Mutating a nanobody against the transcriptional repressor RbsR

Target, RbsR from Enterobacteriaceae (possibly a single domain): MTSDFEFGGGFSAMQQLLALPQRPQAVFVGNDAMAVGAYQALYQAGLQIPQDMALVGYDDIELARYMTPPLTTIHQPKDELGELAIDVLIHRMADPQQIQQRVQLTPELVVRGSA

Starting nanobody: QVQLVESGGGLVQPGGSLRLSCAASGSIFSSNVMGWYRQAPGKQRELVAHIHPDGRTNYADSVKGRFTISRDNAKNTVYLQMNSLKPEDTAVYYCNERGYLGGFLLRSDNGALDSWGQGTQVTVSS

A model of the two together, with the target as the first chain:
Amino acid sequence: MTSDFEFGGGFSAMQQLLALPQRPQAVFVGNDAMAVGAYQALYQAGLQIPQDMALVGYDDIELARYMTPPLTTIHQPKDELGELAIDVLIHRMADPQQIQQRVQLTPELVVRGSA
Amino acid sequence: QVQLVESGGGLVQPGGSLRLSCAASGSIFSSNVMGWYRQAPGKQRELVAHIHPDGRTNYADSVKGRFTISRDNAKNTVYLQMNSLKPEDTAVYYCNERGYLGGFLLRSDNGALDSWGQGTQVTVSS
Repeated sequence: MTSDFEFGGGFSAMQQLLALPQRPQAVFVGNDAMAVGAYQALYQAGLQIPQDMALVGYDDIELARYMTPPLTTIHQPKDELGELAIDVLIHRMADPQQIQQRVQLTPELVVRGSA
Repeated sequence: QVQLVESGGGLVQPGGSLRLSCAASGSIFSSNVMGWYRQAPGKQRELVAHIHPDGRTNYADSVKGRFTISRDNAKNTVYLQMNSLKPEDTAVYYCNERGYLGGFLLRSDNGALDSWGQGTQVTVSS
């Protein structure tokens, strides 16, 4: 029951985001299961992760490693780390060297291919 | 629909103090980042301070040590205590809540996806 809401919820929420006049450059998805649904919505829209939208998940579930691309997420997280992770990843687009240093300072952030 | 209403602006002499308030409604206030930005005439809007749900704060260098951001989650209100005011602090001050939709927190470079108040004028002049 809960996991069905998370997958479908992530899909529906991403569809709403894609309908906005200005698409976000990056999103923090409330948990990795919602990211699965978000991935499908982006795929159906013909958009690429992270090039068209970066995504960061939450919890580091097993599936996160096997998504395409593998999902950047937070292992054993606190809420503030999700916002820091998004800020780090948005700045990655502008200055890759500074982003690499900030990533090294956030060990709970598990960097994969979605960001 | 999120609504952010600022108050507390006004005219003050250099060295004086003001306290800005921002009341939020229709918001996930206690679970989200709240902030204050300012825009002086002819300049770009700039960050002043923001405060996270856990109370962690961040300040622009130009206001560190003089301004304090705080929040009262029971009242859904964020405050900016401004001390030792200088003429360069003259601006319209805007309350800000990070954008969110469907459980997602949203990020864009220009804050276009965030919620913004109407602004309150602060004028520091002798």

The site spans a target strand, Q25 to V29, and the helices around it. The binder's CDR3 loop pairs with this strand through the backbones of L105 and R107. Binder F104 and L106 face a hydrophobic surface around target L17 and V27, while R107 reaches target I86, D87 and I90. Numbering is sequential along each chain, and mutations always refer to the binder. Nothing here has been made or assayed; structures and outcomes alike are computed.

Trial 1. Put simply, G99P+S108T is predicted to make the binder stick less tightly. In the baseline, G99 has no steady contact and S108 only grazes target Q22 and Q25. The variant has no reliable pose. Both mutations restrict the backbone, which may disturb the shape of CDR3.

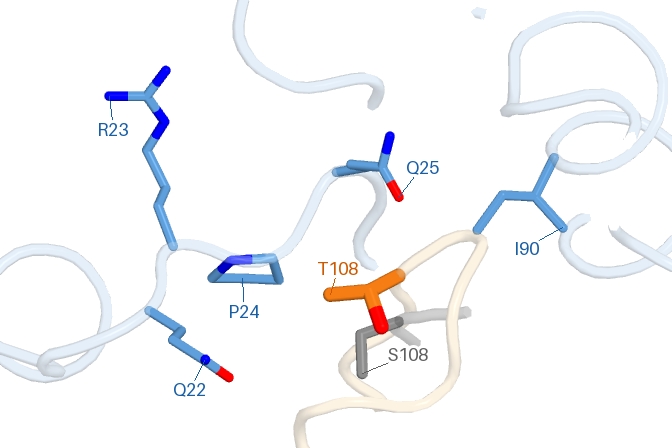
S108T near target Q22 and Q25, with the old side chain in gray, the new one in orange and target residues in blue. Dashes in these pictures mark polar contacts in a single prediction; the text goes by what most predictions agree on, which may be fewer bonds.

Trial 2. The computed verdict on V33H+D54K+G102W+N110S is a loss. Beforehand, V33 rests against target E83, N110 hydrogen-bonds to target Q22, and D54 and G102 make only glancing contact. The variant cannot be placed with confidence. Tryptophan may crowd target A13 and M34, but any of the mutations could be responsible.

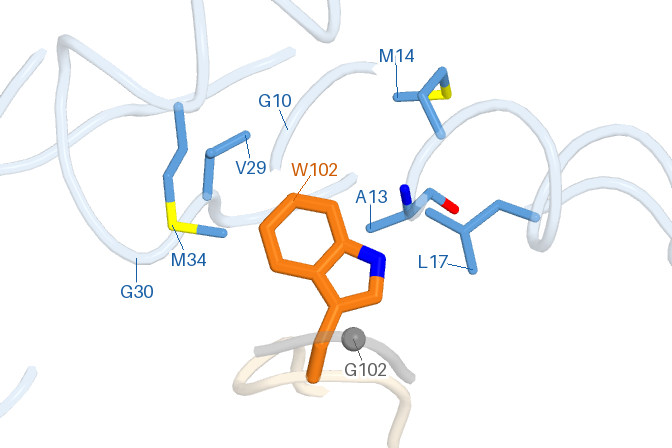
G102W near target A13, M14 and M34.

Trial 3. Introduced into this binder, D54I+L101F+N110Y+A112V is a predicted setback. It enlarges L101, which lies against target Q16 and L17, and removes the N110 amide that bonds to target Q22. With no dependable pose, the cause stays open.

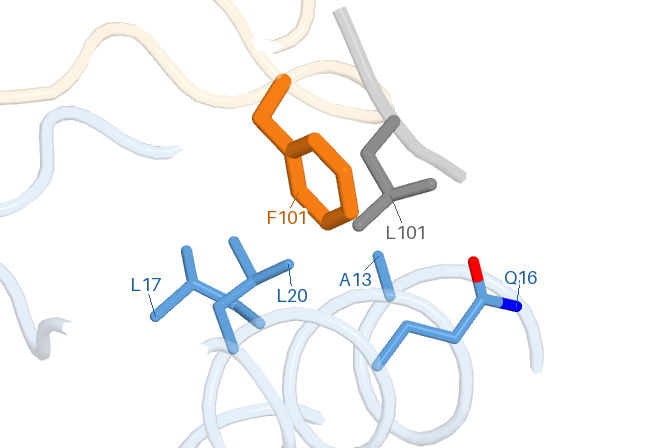
L101F beside target Q16, L17 and L20.

Trial 4. In the H52F+D54G+G99P+N110D variant, modelled binding is weaker than in the baseline. H52 and D54 originally just brush target E83 and E80, and the new contacts are uncertain. Proline at 99 and the replacement of N110 both recur from earlier losses, so either is a suspect.

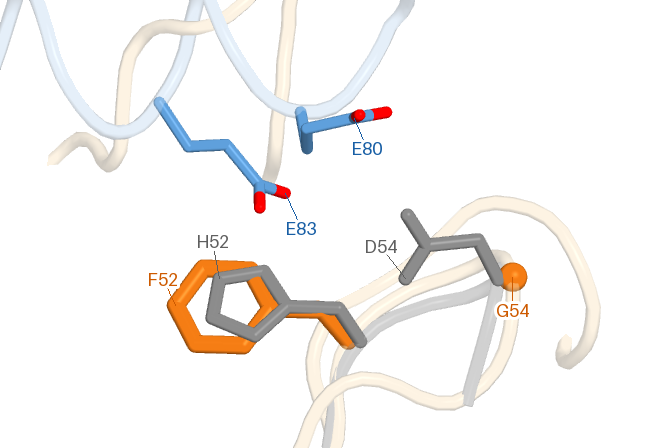
H52F+D54G laid onto the baseline pose, near target E80 and E83.

Trial 5. Carrying L101I+N110I, the binder is expected to form a weaker interaction than the baseline. No trustworthy pose emerges. Position 101 stays hydrophobic, whereas an isoleucine side chain at 110 cannot hydrogen-bond to target Q22, which may be the costlier change.

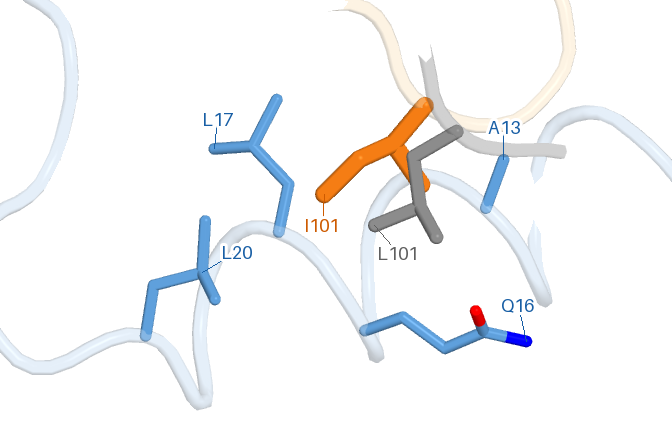
L101I beside target Q16, L17 and L20.

Trial 6. R56P is predicted to leave the binder sticking about as before. Arginine and proline both merely skim target E80, suggesting that this CDR2 side chain contributes little. The mutation is not kept.

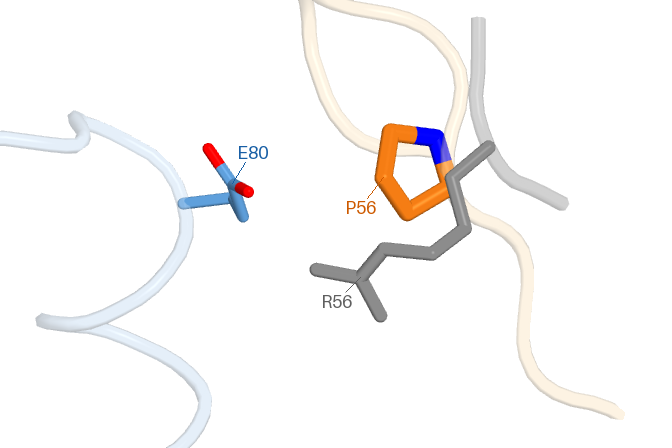
R56P near target E80.

Trial 7. For F104H+R107Y, the computed verdict is a loss. In the baseline, F104 nestles among target residues including A13, L17, V27 and V29, and R107 forms a salt bridge with target D87. The variant's pose is unresolved. Polar histidine probably suits the hydrophobic pocket poorly, and tyrosine gives up the charge, but the effects cannot be separated.

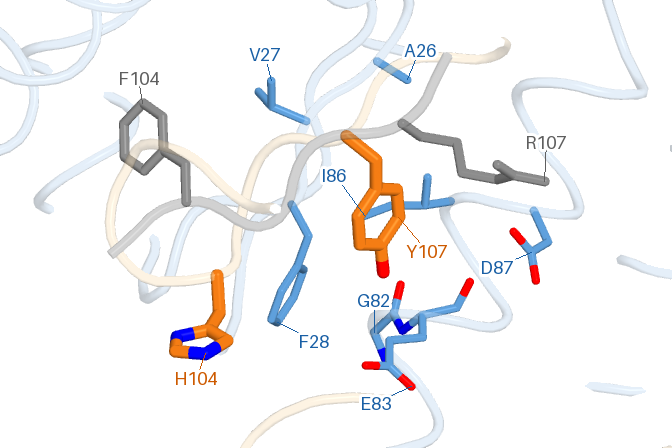
F104H+R107Y laid onto the baseline pose, with target V27, I86 and D87.

Trial 8. L106T+L113F is a setback for predicted binding. L106 normally fits against target L17, P24 and V27, and L113 meets target P24. There is no convincing new pose. A smaller, polar threonine may cover that surface badly, though the larger residue at 113 could also matter.

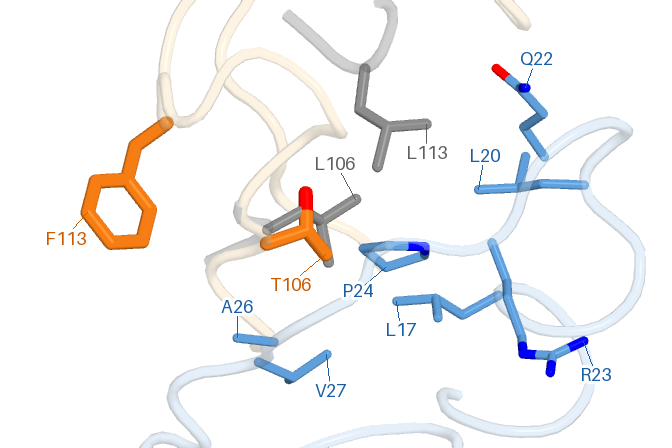
L106T+L113F with target L17, P24 and V27.

Trial 9. In the G102A+L106A variant, the computed interaction is weaker than in the baseline. The pose is again uncertain. Alanine at 106 likely falls short of the surface that leucine covers, while the added methyl at 102 may be unwelcome near target A13.

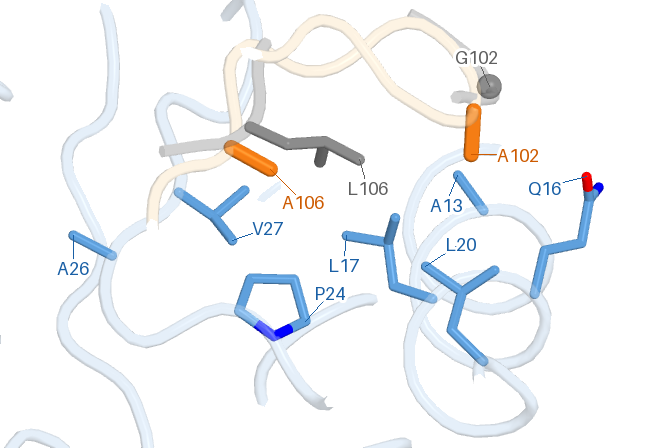
G102A+L106A with target A13, L17, P24 and V27.

Trial 10. Carrying G103R+L106F, the binder has a weaker predicted hold than the baseline. G103 lightly touches target F28 and G30, and L106 already rests on the target, so either larger residue might crowd the paired strands. No reliable pose confirms this. The starting design remains the baseline.

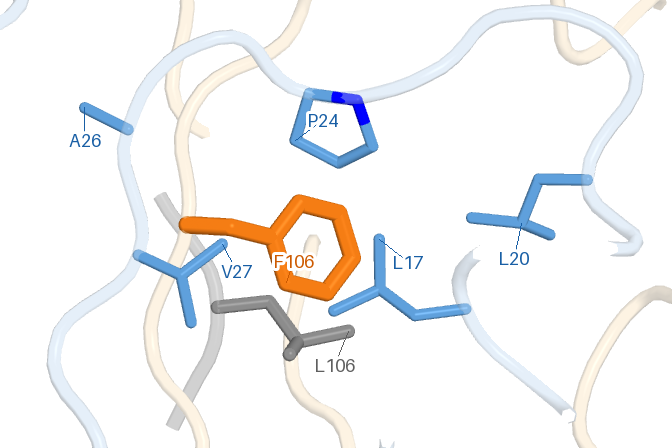
L106F beside target L17, P24 and V27.

Trial 11. Put simply, R107F makes the binder stick far more tightly in the model. Phenylalanine keeps the backbone hydrogen bonds to target Q25 and A26 and the packing against target I86 and I90. It gives up the salt bridge to target D87 and adds packing against target A26, L89 and M93. This largely nonpolar patch appears to prefer a hydrophobic ring to a charge.

The pose also shifts. Binder L47 replaces V33 against target E83, L101 reaches target L20, and F104 leaves target M14 and M34. R107F enters the baseline.

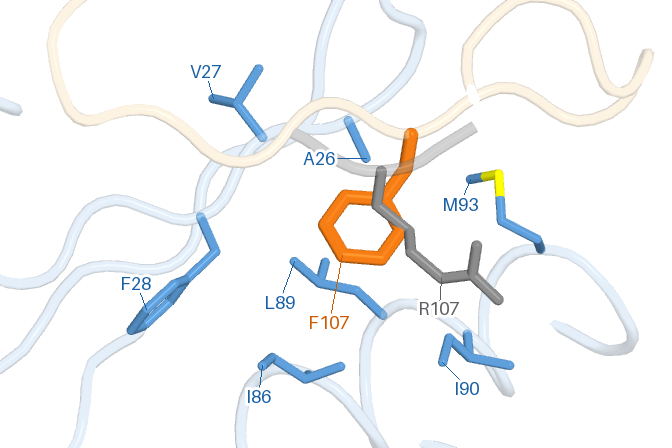
R107F among target A26, I86, L89, I90 and M93.

Trial 12. The computed verdict on D109S+L113F is a gain. Serine preserves the hydrogen bonds that aspartate makes to target Q25, while packing against that residue passes to binder S108. Where L113 meets only target P24, F113 spreads across target L20, Q22, R23 and P24. The wider coverage is a plausible cause, although neither mutation is isolated. Both are carried forward, and L106T now looks the likelier problem in trial 8.

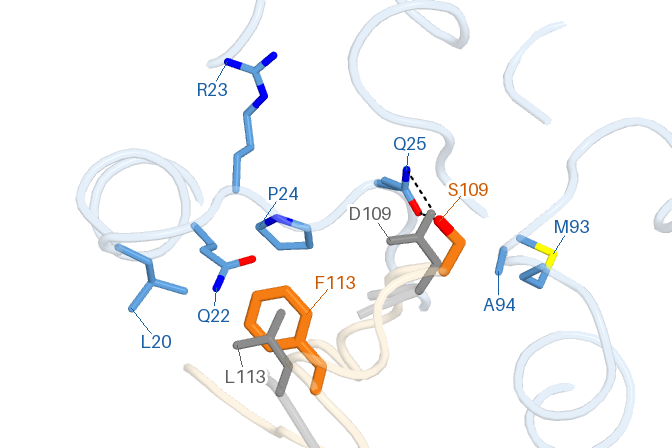
D109S+L113F with target L20 and Q22 through Q25.

Trial 13. Introduced into the baseline, F107V+N110H is a large predicted setback. Valine retains the backbone bonds and touches target A26, L89 and I90, but H110 loses the hydrogen bond to target Q22. The pose shifts, removing both a salt bridge from binder K64 to target E80 and a like-charge approach by binder D61. The smaller side chain at 107 and the missing bond at 110 may both contribute.

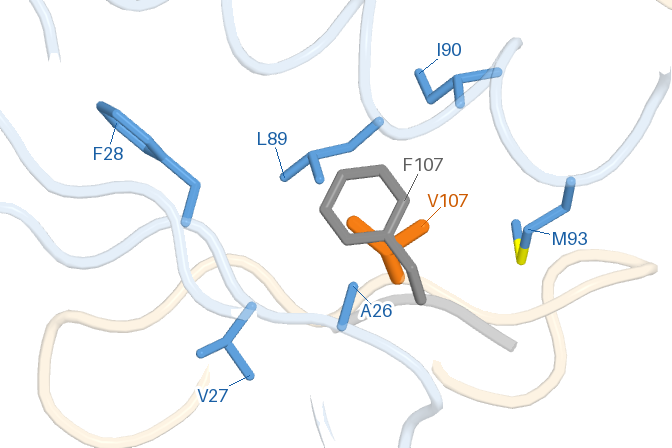
F107V near target A26, L89 and I90.

Trial 14. In the H52F+Y59F+G99A+L101I variant, modelled binding is stronger than in the baseline. F52 settles against target L81, where H52 has no steady contact. F59 just grazes target E83, A99 makes no lasting contact, and I101 keeps leucine's contacts with target Q16, L17 and L20. The new hydrophobic contact at 52 may explain the gain, but the credit belongs to the whole set, which joins the baseline.

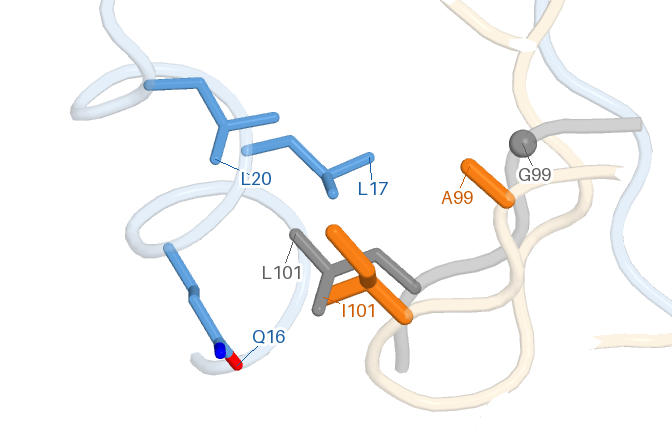
G99A+L101I with target Q16, L17 and L20.

Trial 15. Carrying I28D, the binder roughly matches the baseline in predicted binding. Neither residue at this CDR1 position engages the target steadily. A hydrogen bond from binder Q44 to target R102 disappears without evident cost. The baseline is unchanged.

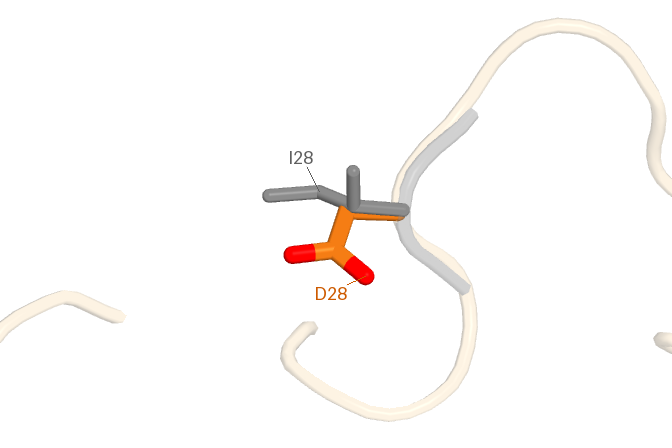
I28D, with no target residue close enough to be drawn.

Trial 16. F52W is expected to leave the binder sticking about as tightly as before. Either ring lies against target L81, so the extra bulk seems to add little. Elsewhere, binder N58 gains contact with target E83 and F107 with target M93, while S108 loses a hydrogen bond to target Q25. These changes may offset one another, and F52 stays.

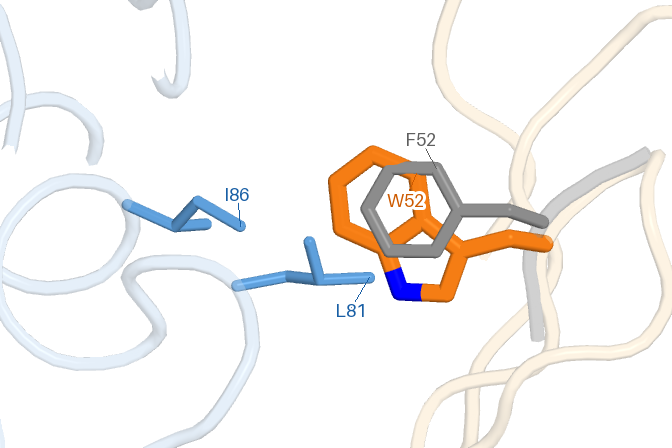
F52W near target L81 and I86.

Trial 17. For R56K+L105Y, the computed verdict is a large loss. Tyrosine keeps leucine's backbone bond to target F28 and its packing against target F28 and I86. K56 drops a faint contact with target L81, and S108 loses its bond to target Q25, as it does harmlessly in trial 16. These contacts do not explain so large a loss. Since position 56 tolerates proline in the starting design, a poor fit of the bulkier, more polar tyrosine is a reasonable guess.

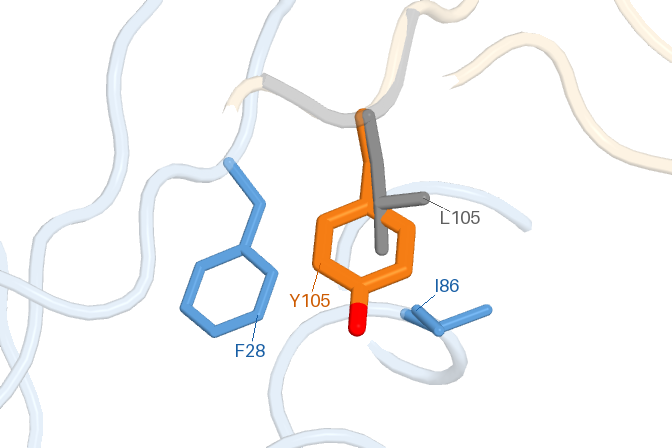
L105Y beside target F28 and I86.

Trial 18. Introduced into the baseline, S109G+F113L is a predicted setback. Glycine keeps the backbone bond to target Q25 but loses the side-chain bond and the contact with target M93. L113 retreats from target Q22 and R23 to P24 alone, and S108 also loses its bond to target Q25. Thinner contact along this stretch probably explains the result, and neither mutation is kept.

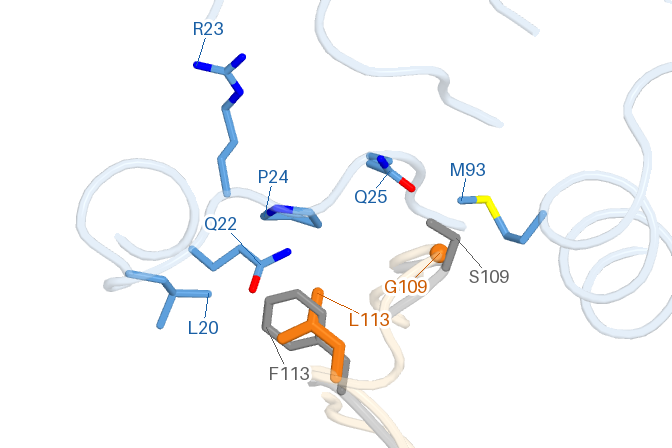
S109G+F113L with target Q22 through Q25 and M93.

The best design is the baseline from trial 14, carrying H52F+Y59F+G99A+L101I+R107F+D109S+L113F. It is predicted to bind far better than the start, and its interface is modelled with confidence.

Final nanobody: QVQLVESGGGLVQPGGSLRLSCAASGSIFSSNVMGWYRQAPGKQRELVAHIFPDGRTNFADSVKGRFTISRDNAKNTVYLQMNSLKPEDTAVYYCNERAYIGGFLLFSSNGAFDSWGQGTQVTVSS

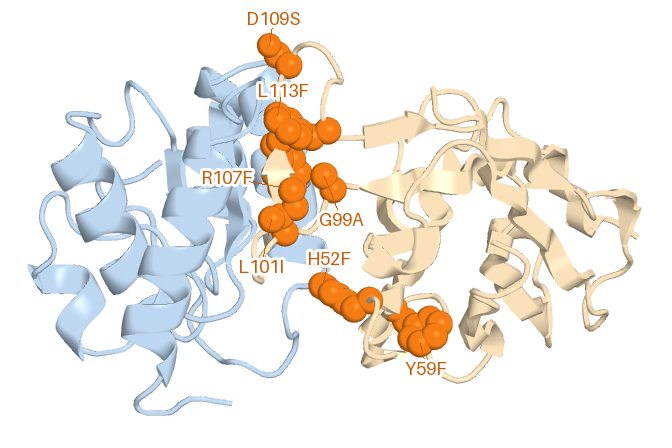
The whole final complex, with the target in pale blue, the binder in pale orange and the side chains that differ from the start as orange spheres.

The predictions favor a CDR3 that pairs its backbone with target Q25, A26 and F28 and presents hydrophobic side chains on both sides. The clearest preference is phenylalanine at binder 107, against target A26, I86, L89 and I90. They also favor keeping F104 in the pocket around target A13 and V29, L105 against target F28 and I86, and L106 against target L17 and P24.

Around this core, the favored design uses small polar residues: S108 and S109 bond to target Q25, and N110 to target Q22. It places a ring at 113 over target Q22 to P24, another at 52 against target L81, and an aliphatic residue at 101 beside target L17 and L20. Binder Y37, L47 and H50 add support along the target helix from E83 to I90.

The predictions lean against replacing N110, resizing L106, or using histidine at 104, tyrosine at 105, valine at 107, glycine at 109 or proline at 99. Each of these cautions comes from combined mutations, so each is less certain than the preference for F107 over arginine.